Target, a ferredoxin from Enterobacterales: MNAEFNDCIALCYRCATACDHCAAACLLDADASEMSVCISLNQQCAALCRVTAQLLAAQSELSEQLCTITSMACQLADWECQKHQHPHCQTCAEICLQCADSCMTVGMAE

Starting binder, an antibody Fv: VH: QVQLVQSGAEVKKPGSSVKVSCKASGGSLFRLKIHWVRQAPGQGLEWIGRILAVFGLTNYNQKFKGRATITADKSTSTAYMELSSLRSEDTAVYYCARPTADTHGSFKYWGQGTLVTVSS VL: QIQLTQSPSSLSASVGDRVTITCSASSSVDDLYWYQQKPGKAPKAWIYYTDNLESGVPSRFSGSGSGTDYTLTISSLQPEDFATYYCQQYYEGLYTFGGGTKVEIK

This is the structural model for those sequences.
Amino acid sequence: MNAEFNDCIALCYRCATACDHCAAACLLDADASEMSVCISLNQQCAALCRVTAQLLAAQSELSEQLCTITSMACQLADWECQKHQHPHCQTCAEICLQCADSCMTVGMAE
Amino acid sequence: QVQLVQSGAEVKKPGSSVKVSCKASGGSLFRLKIHWVRQAPGQGLEWIGRILAVFGLTNYNQKFKGRATITADKSTSTAYMELSSLRSEDTAVYYCARPTADTHGSFKYWGQGTLVTVSS
Amino acid sequence: QIQLTQSPSSLSASVGDRVTITCSASSSVDDLYWYQQKPGKAPKAWIYYTDNLESGVPSRFSGSGSGTDYTLTISSLQPEDFATYYCQQYYEGLYTFGGGTKVEIK
């Protein structure tokens, strides 16, 4: 079995969890109105990560193309989350960074 | 093995602009953040800014805001840093750099540097 | 924007000496990074997340600190350790380097 696929699946589920947690935590923050972009990007990233993990596990022919899209979503979430002081945002940014790299590796042969 | 290759040294007059290029090579992906850092002769490192090349999103050190412009061309895997209104104190080696994909802050990959000399 | 102050700016030491370099932040930061730079070369990543050595960095190097005060320590200085060391942090998407500490052979 391809170790890169297994690692990517695991990172996708971890990233989806972190993004969902971050989005929920942002809604409860005192500055929630300033966090609307972060919430939106986290929700999009989480959804794409979940589908990507499912398709990778199924060895779908669509996996490489979806990994490219999911990597881009993770990069946006990372960029946005890194700008905010909240610990949940910084944690999310770090896992999104790792997930984006893993997805790009699977999606683009080098 | 990621390699960042920069354009050659330049000599510029005060008041002009310089545009330094940084090409990612080795078949590697230009999907990561590219940073620009400079070092004046005998001086320390100074962060200029960064770009998320795939989306063209940028951050700048406030010291350079208004003078520095960082751009990227995804089709050639090349990032650019343009500095306008040059002064003698802008004489420096300009580096492009990037972290590994799993960190925000550990710049492991550096270009060879581009010497920009600003003189009358 | 957070400023980093390194001290000393330079030092002279003998092979075998214990060397300590400090980096002070203008406000609290979560983690600090260290770079080694030799003349005519680009900097090399050296220590990440305050106390983790990059691959290939000898175990005589260590990092510590929290809040505003961080250190890089060389337990027994070797000839190849003569270089300039920079600290670096990032916060809210902005990056800052310290002014550097040049370590010279006595």

The site lay on a mostly helical face of the target. In the starting model, VH R50, L52, L57 and N59, all in CDR-H2, gathered around target W79, while VH F55 rested against target M72 and L76. VH K33 formed a salt bridge with target D78, and VH H104 reached from that aspartate across to target L97. VL Y91 and E92 met a loop at target Q85.

A structure prediction model's assessment of the interface was used to infer what each replacement did, so structures and outcomes alike were computed rather than measured. Residues are numbered sequentially along each chain, not by an antibody scheme. Each step was made on the best design so far, called the baseline, and compared with it.

## Step 1: VH L52I

What VH L52I did to predicted binding was weaken it sharply. The leucine, in CDR-H2, lay against target Q75 and W79, and with isoleucine the binder could no longer be placed reliably. The two side chains are equal in size, but isoleucine branches closer to the backbone, which suggests that shape mattered here as well as hydrophobicity. Leucine stayed.

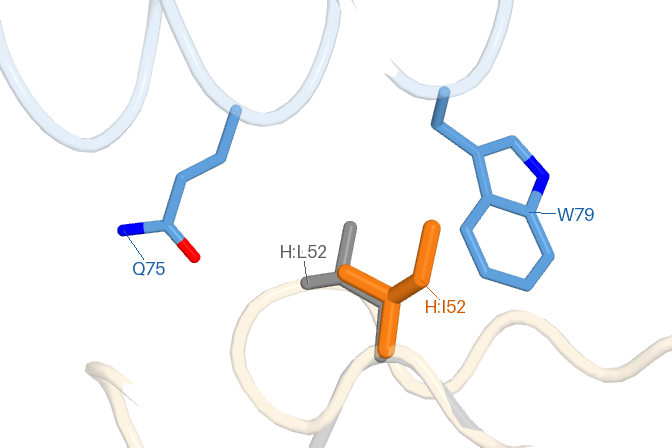
VH L52I laid onto the earlier design's pose, with the old side chain in gray, the new one in orange, and target Q75 and W79 in blue. Here and below, any dashes link polar atoms that lie close in one sampled model; a bond that most other predictions lack is treated as absent in the text.

## Step 2: VH T100D

When the binder took on VH T100D, the result was essentially no change in predicted binding. Neither threonine nor aspartate made a lasting contact with the target from this CDR-H3 position, so the new charge probably had little to attract or repel. The baseline was unchanged.

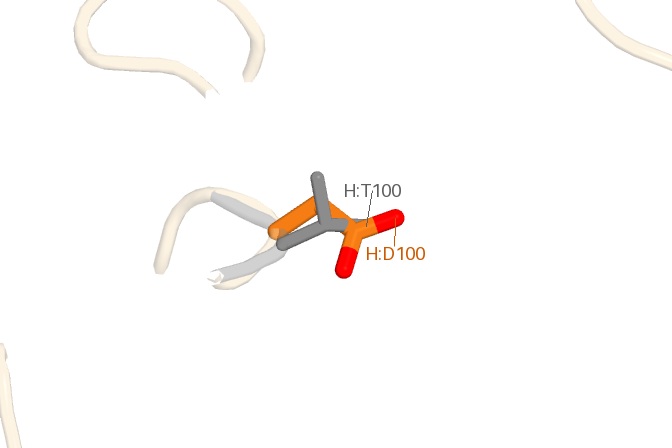
VH T100D, with no target residue close enough to be drawn.

## Step 3: VL Y95G

Consider VL Y95G. Relative to the baseline, predicted affinity was greatly lowered. This CDR-L3 tyrosine only grazed target Q82, yet the glycine variant had no dependable binding mode. So light a contact does not explain so large a loss. The ring may have supported neighbouring loops, and glycine may have loosened the backbone. Tyrosine was retained.

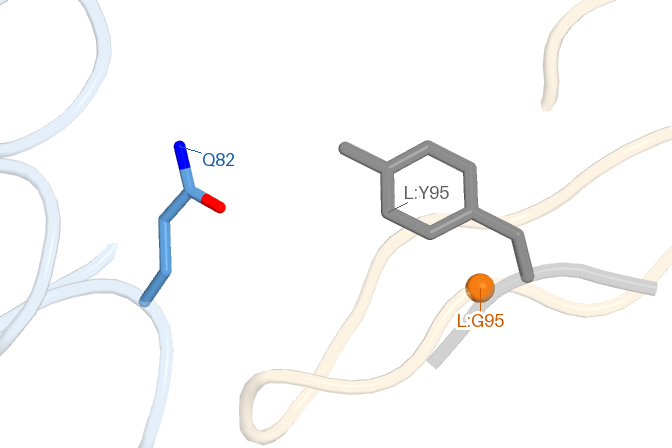
VL Y95G beside target Q82.

## Step 4: VH L32F

The effect of VH L32F on modelled binding was to strengthen it. Neither residue held a steady contact with the target from this CDR-H1 position, but elsewhere VH V54 came to rest against target M72. The benefit may therefore have been indirect, with the larger ring adjusting how the loops sat. VH L32F was carried into the new baseline.

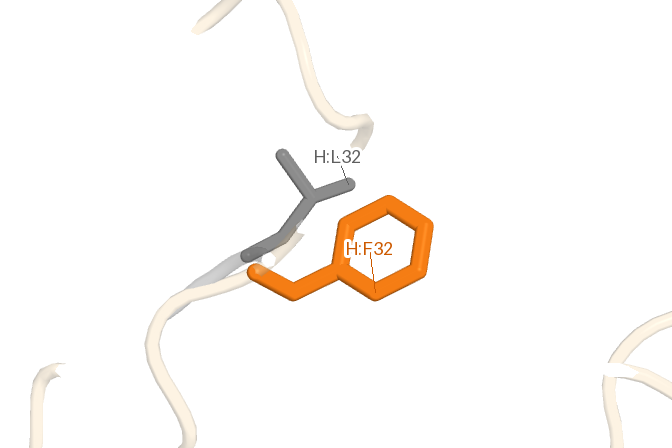
VH L32F, with no target residue near enough to show.

## Step 5: VH T100D with VH F32

With VH T100D applied to the new baseline, the result was about the same computed binding. As before, neither side chain engaged the target in a sustained way, so the replacement in CDR-H1 had apparently given this position no new role. Threonine remained.

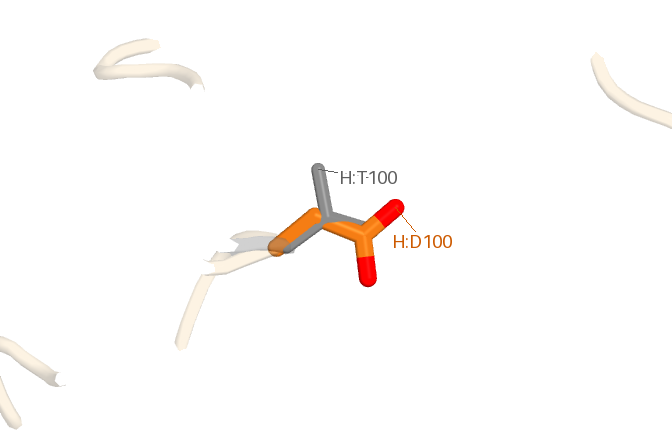
VH T100D, with no target residue within drawing range.

## Step 6: VH L57R

Take VH L57R. Against the baseline, expected affinity fell steeply. The CDR-H2 leucine had leaned on target W79, and no trustworthy pose emerged with arginine. Arginine can stack on tryptophan, but it is long, flexible and costly to remove from water, and it probably could not reproduce the leucine's compact fit. The replacement was dropped.

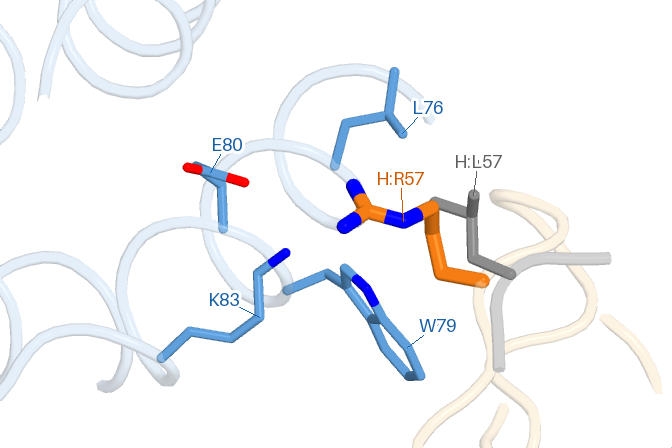
VH L57R laid onto the earlier design's pose, with target L76, W79, E80 and K83.

## Step 7: VH L57V

What VH L57V did to computed binding was weaken it severely. Valine kept the position hydrophobic, but the model could not settle on a complex. Being a carbon shorter, valine may have fallen short of target W79. Together with the arginine result, this suggested a need for both nonpolar character and suitable reach, and the baseline kept its leucine.

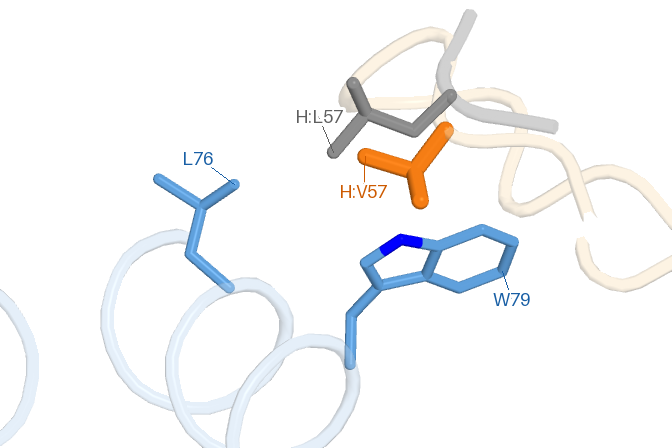
VH L57V overlaid on the earlier design's pose, near target L76 and W79.

## Step 8: VL Y95N

Giving the binder VL Y95N resulted in a loss of predicted binding. In this baseline the tyrosine formed a hydrogen bond with target Q82, whereas asparagine found no steady partner on the target. Its amide can form such bonds but sits much closer to the backbone.

VL E92 also lost its packing against target Q85. VH F30 picked up contacts with target T68, M72 and M104, but these evidently did not compensate, and the variant was set aside.

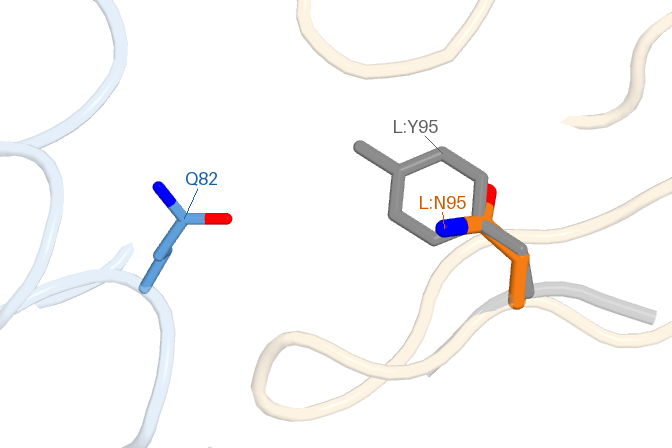
VL Y95N next to target Q82.

## Step 9: VL Y95T

Consider VL Y95T. Compared with the baseline, modelled affinity was lowered. Threonine also gave up the bond to target Q82. VL Y90 bonded to that glutamine instead, while VH H104 stopped packing against target D78 and Q82. Glycine, asparagine and threonine had all done worse than tyrosine, which pointed to a role for its length and bulk that a hydroxyl alone could not fill. Tyrosine stayed.

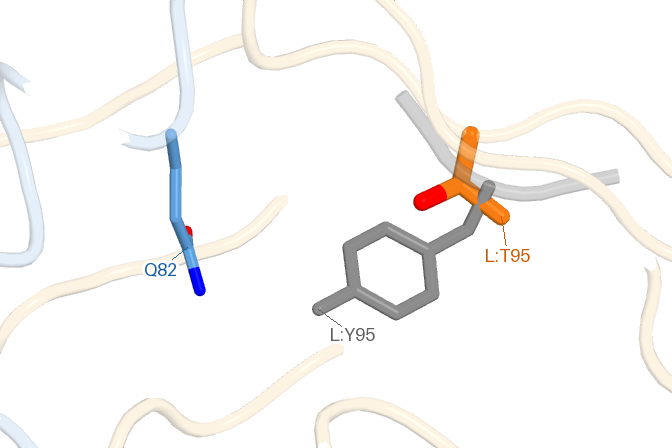
VL Y95T shown with target Q82.

## Step 10: VH L52Y

The effect of VH L52Y on expected binding was to weaken it greatly. Where leucine had fitted against target Q75 and W79, tyrosine left the binder without a convincing placement. A plausible reading is that the long, rigid ring was too much for a space that suited leucine closely. The baseline stood.

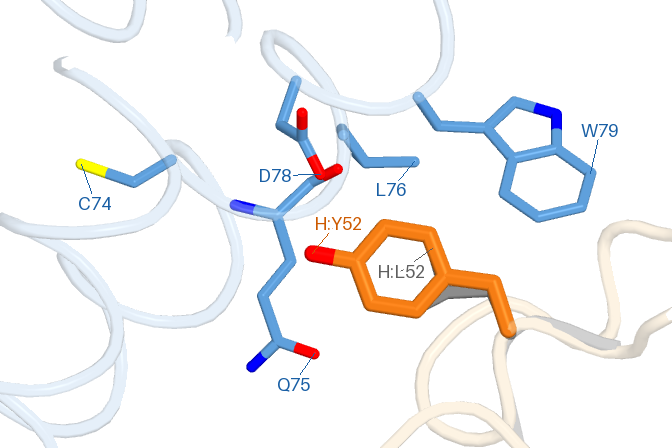
VH L52Y laid onto the earlier design's pose, among target C74, Q75, L76, D78 and W79.

## Step 11: VH F30A

When the binder took on VH F30A, the result was a large loss of predicted binding. This CDR-H1 phenylalanine only brushed target Q75 and M104, but with alanine the pose became uncertain. Those faint contacts hardly account for the outcome. The ring may have helped hold the loop in shape, which a methyl group would do poorly. Phenylalanine was kept.

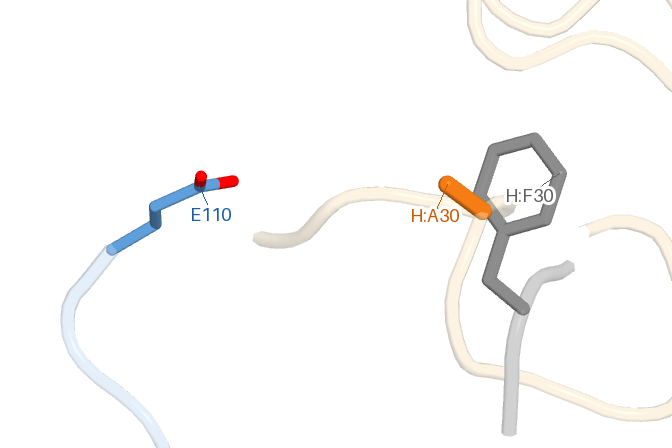
VH F30A, with target E110 drawn.

## Step 12: VH D102F

Take VH D102F. Relative to the baseline, computed affinity was lowered. The CDR-H3 aspartate had sat near a like charge, target D101, and phenylalanine removed that pairing and packed against the same residue.

Elsewhere, however, VH V54 left target M72, and target Q82 lost both its packing with VH H104 and its hydrogen bond with VL Y95. The bulky ring may have shifted the interface enough to outweigh any relief from repulsion. Aspartate remained.

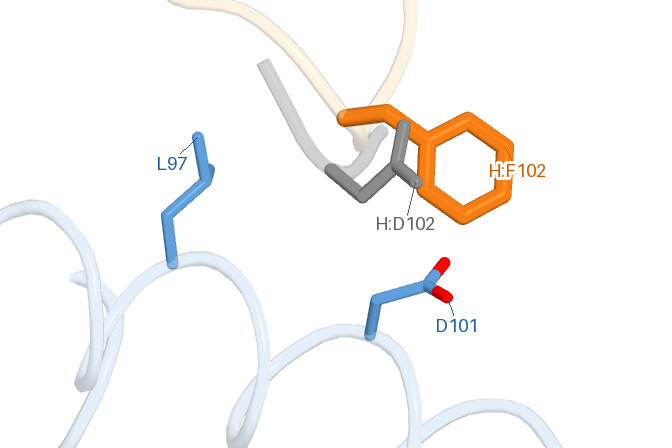
VH D102F beside target L97 and D101.

## Step 13: VH K33E

What VH K33E did to predicted binding was strengthen it. The CDR-H1 lysine had formed a salt bridge with target D78 and lain against target W79. Glutamate kept the tryptophan contact and added a hydrogen bond to target Q82, though it put a negative charge near the aspartate.

The rest of the loop also engaged more: VH F30 met target M108, and VH F32 now touched target L97 and D101. Meanwhile VH V54 lost target M72, and VH H104 lost target A93 and E94. The new bond and closer CDR-H1 packing seem to have been worth more than the salt bridge and these contacts. VH K33E joined VH L32F in the baseline.

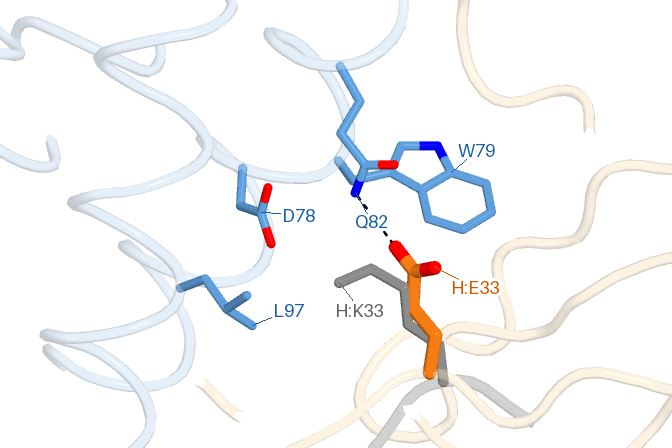
VH K33E among target D78, W79, Q82 and L97.

## Step 14: VL Y90L

Giving the binder VL Y90L resulted in an improvement in modelled binding. The CDR-L3 tyrosine had made only glancing contact with target Q90, whereas leucine settled against target Q82. VH H104 regained target A93 and E94, and VL D30 formed a hydrogen bond with target Q90.

In exchange, VL Y49 lost its hydrogen bond to target E94, and VL E92 no longer packed against target K83. The smaller side chain may have let the surrounding loops seat more comfortably. VL Y90L was carried forward.

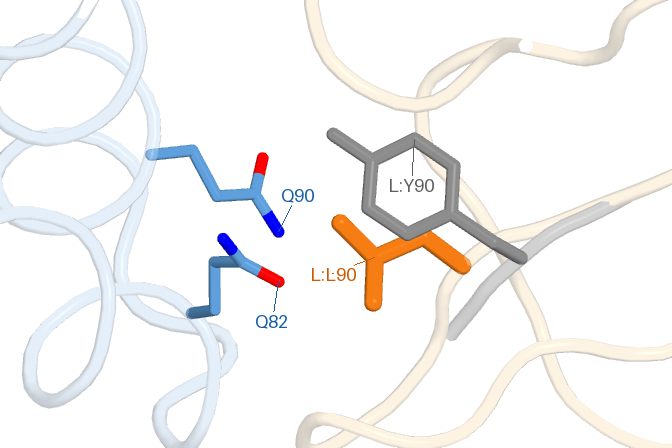
VL Y90L with target Q82 and Q90.

## Step 15: VH L52D

Consider VH L52D. Against the baseline, predicted affinity dropped a long way. No reliable complex was modelled, plausibly because a short, charged side chain could not replace leucine's packing against target Q75 and W79. With isoleucine, tyrosine and aspartate all faring badly, the position appeared to need a nonpolar group of a particular shape. Leucine stayed.

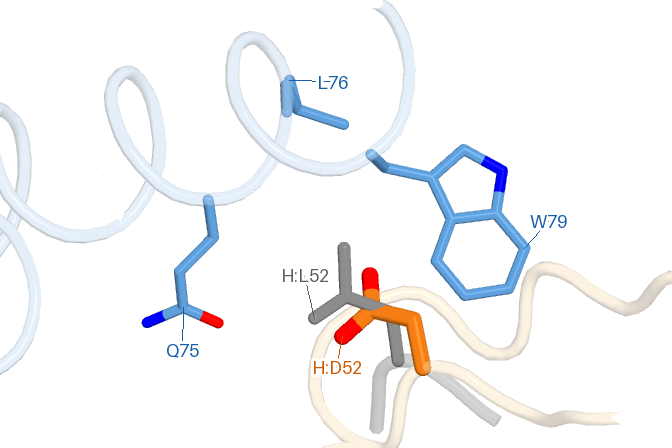
VH L52D near target Q75, L76 and W79.

## Step 16: VH T58S

What VH T58S did to computed binding was leave it about as it was. Threonine and serine both just skimmed target W79 from CDR-H2, so the methyl group that distinguishes them probably contributed little. The replacement was not adopted.

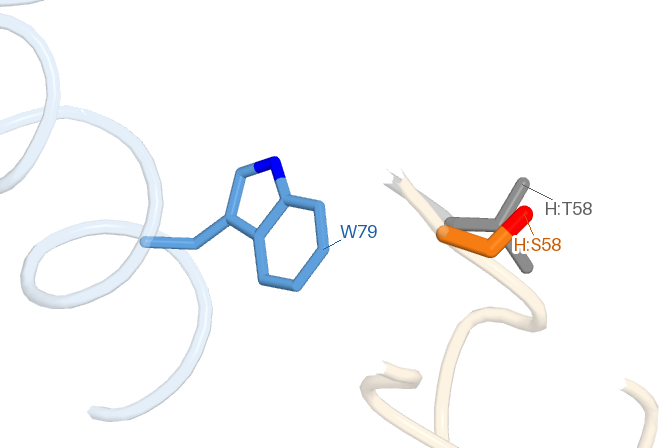
VH T58S beside target W79.

## The best design and what the target wants

The best design carried VH L32F + VH K33E + VL Y90L. It was predicted to bind far better than the start, and its interface was modelled with confidence.

Its sequence: VH: QVQLVQSGAEVKKPGSSVKVSCKASGGSLFRFEIHWVRQAPGQGLEWIGRILAVFGLTNYNQKFKGRATITADKSTSTAYMELSSLRSEDTAVYYCARPTADTHGSFKYWGQGTLVTVSS VL: QIQLTQSPSSLSASVGDRVTITCSASSSVDDLYWYQQKPGKAPKAWIYYTDNLESGVPSRFSGSGSGTDYTLTISSLQPEDFATYYCQQLYEGLYTFGGGTKVEIK

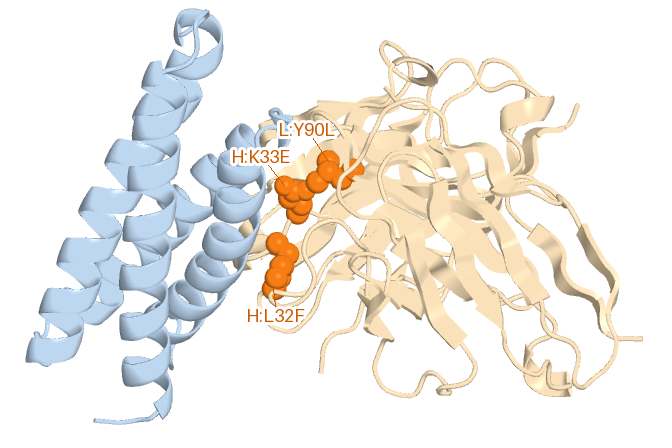
The whole final complex, with the target in pale blue, the binder in pale orange, and the side chains that differ from the start as orange spheres.

The predictions favored a closely fitted hydrophobic patch around target W79, with leucine at both VH 52 and VH 57. Beside them, VH F55 covered target M72 and L76, although that position was never varied.

Target Q82 was the polar hub, forming hydrogen bonds with VH E33, VH R50, VL Y95 and the backbone of VL G93. Here the predictions preferred glutamate to lysine at VH 33, leucine to tyrosine at VL 90, and tyrosine to every smaller residue tried at VL 95.

Along the helix from target L97 to M108, they favored phenylalanine at VH 30 and VH 32. VH R31 added a salt bridge to target D101, and VH H104 a hydrogen bond to target D78, though neither was tested by replacement.

The predictions argued against reshaping or charging the two CDR-H2 leucines, shrinking VH F30 or VL Y95, and putting a bulky ring at VH 102. The modest changes at VH 58 and VH 100 made little difference. Charge pairing alone was a poor guide on this surface: the favored design tolerated acidic residues near target acids while keeping its packing on target W79 and its hydrogen bonds to target Q82.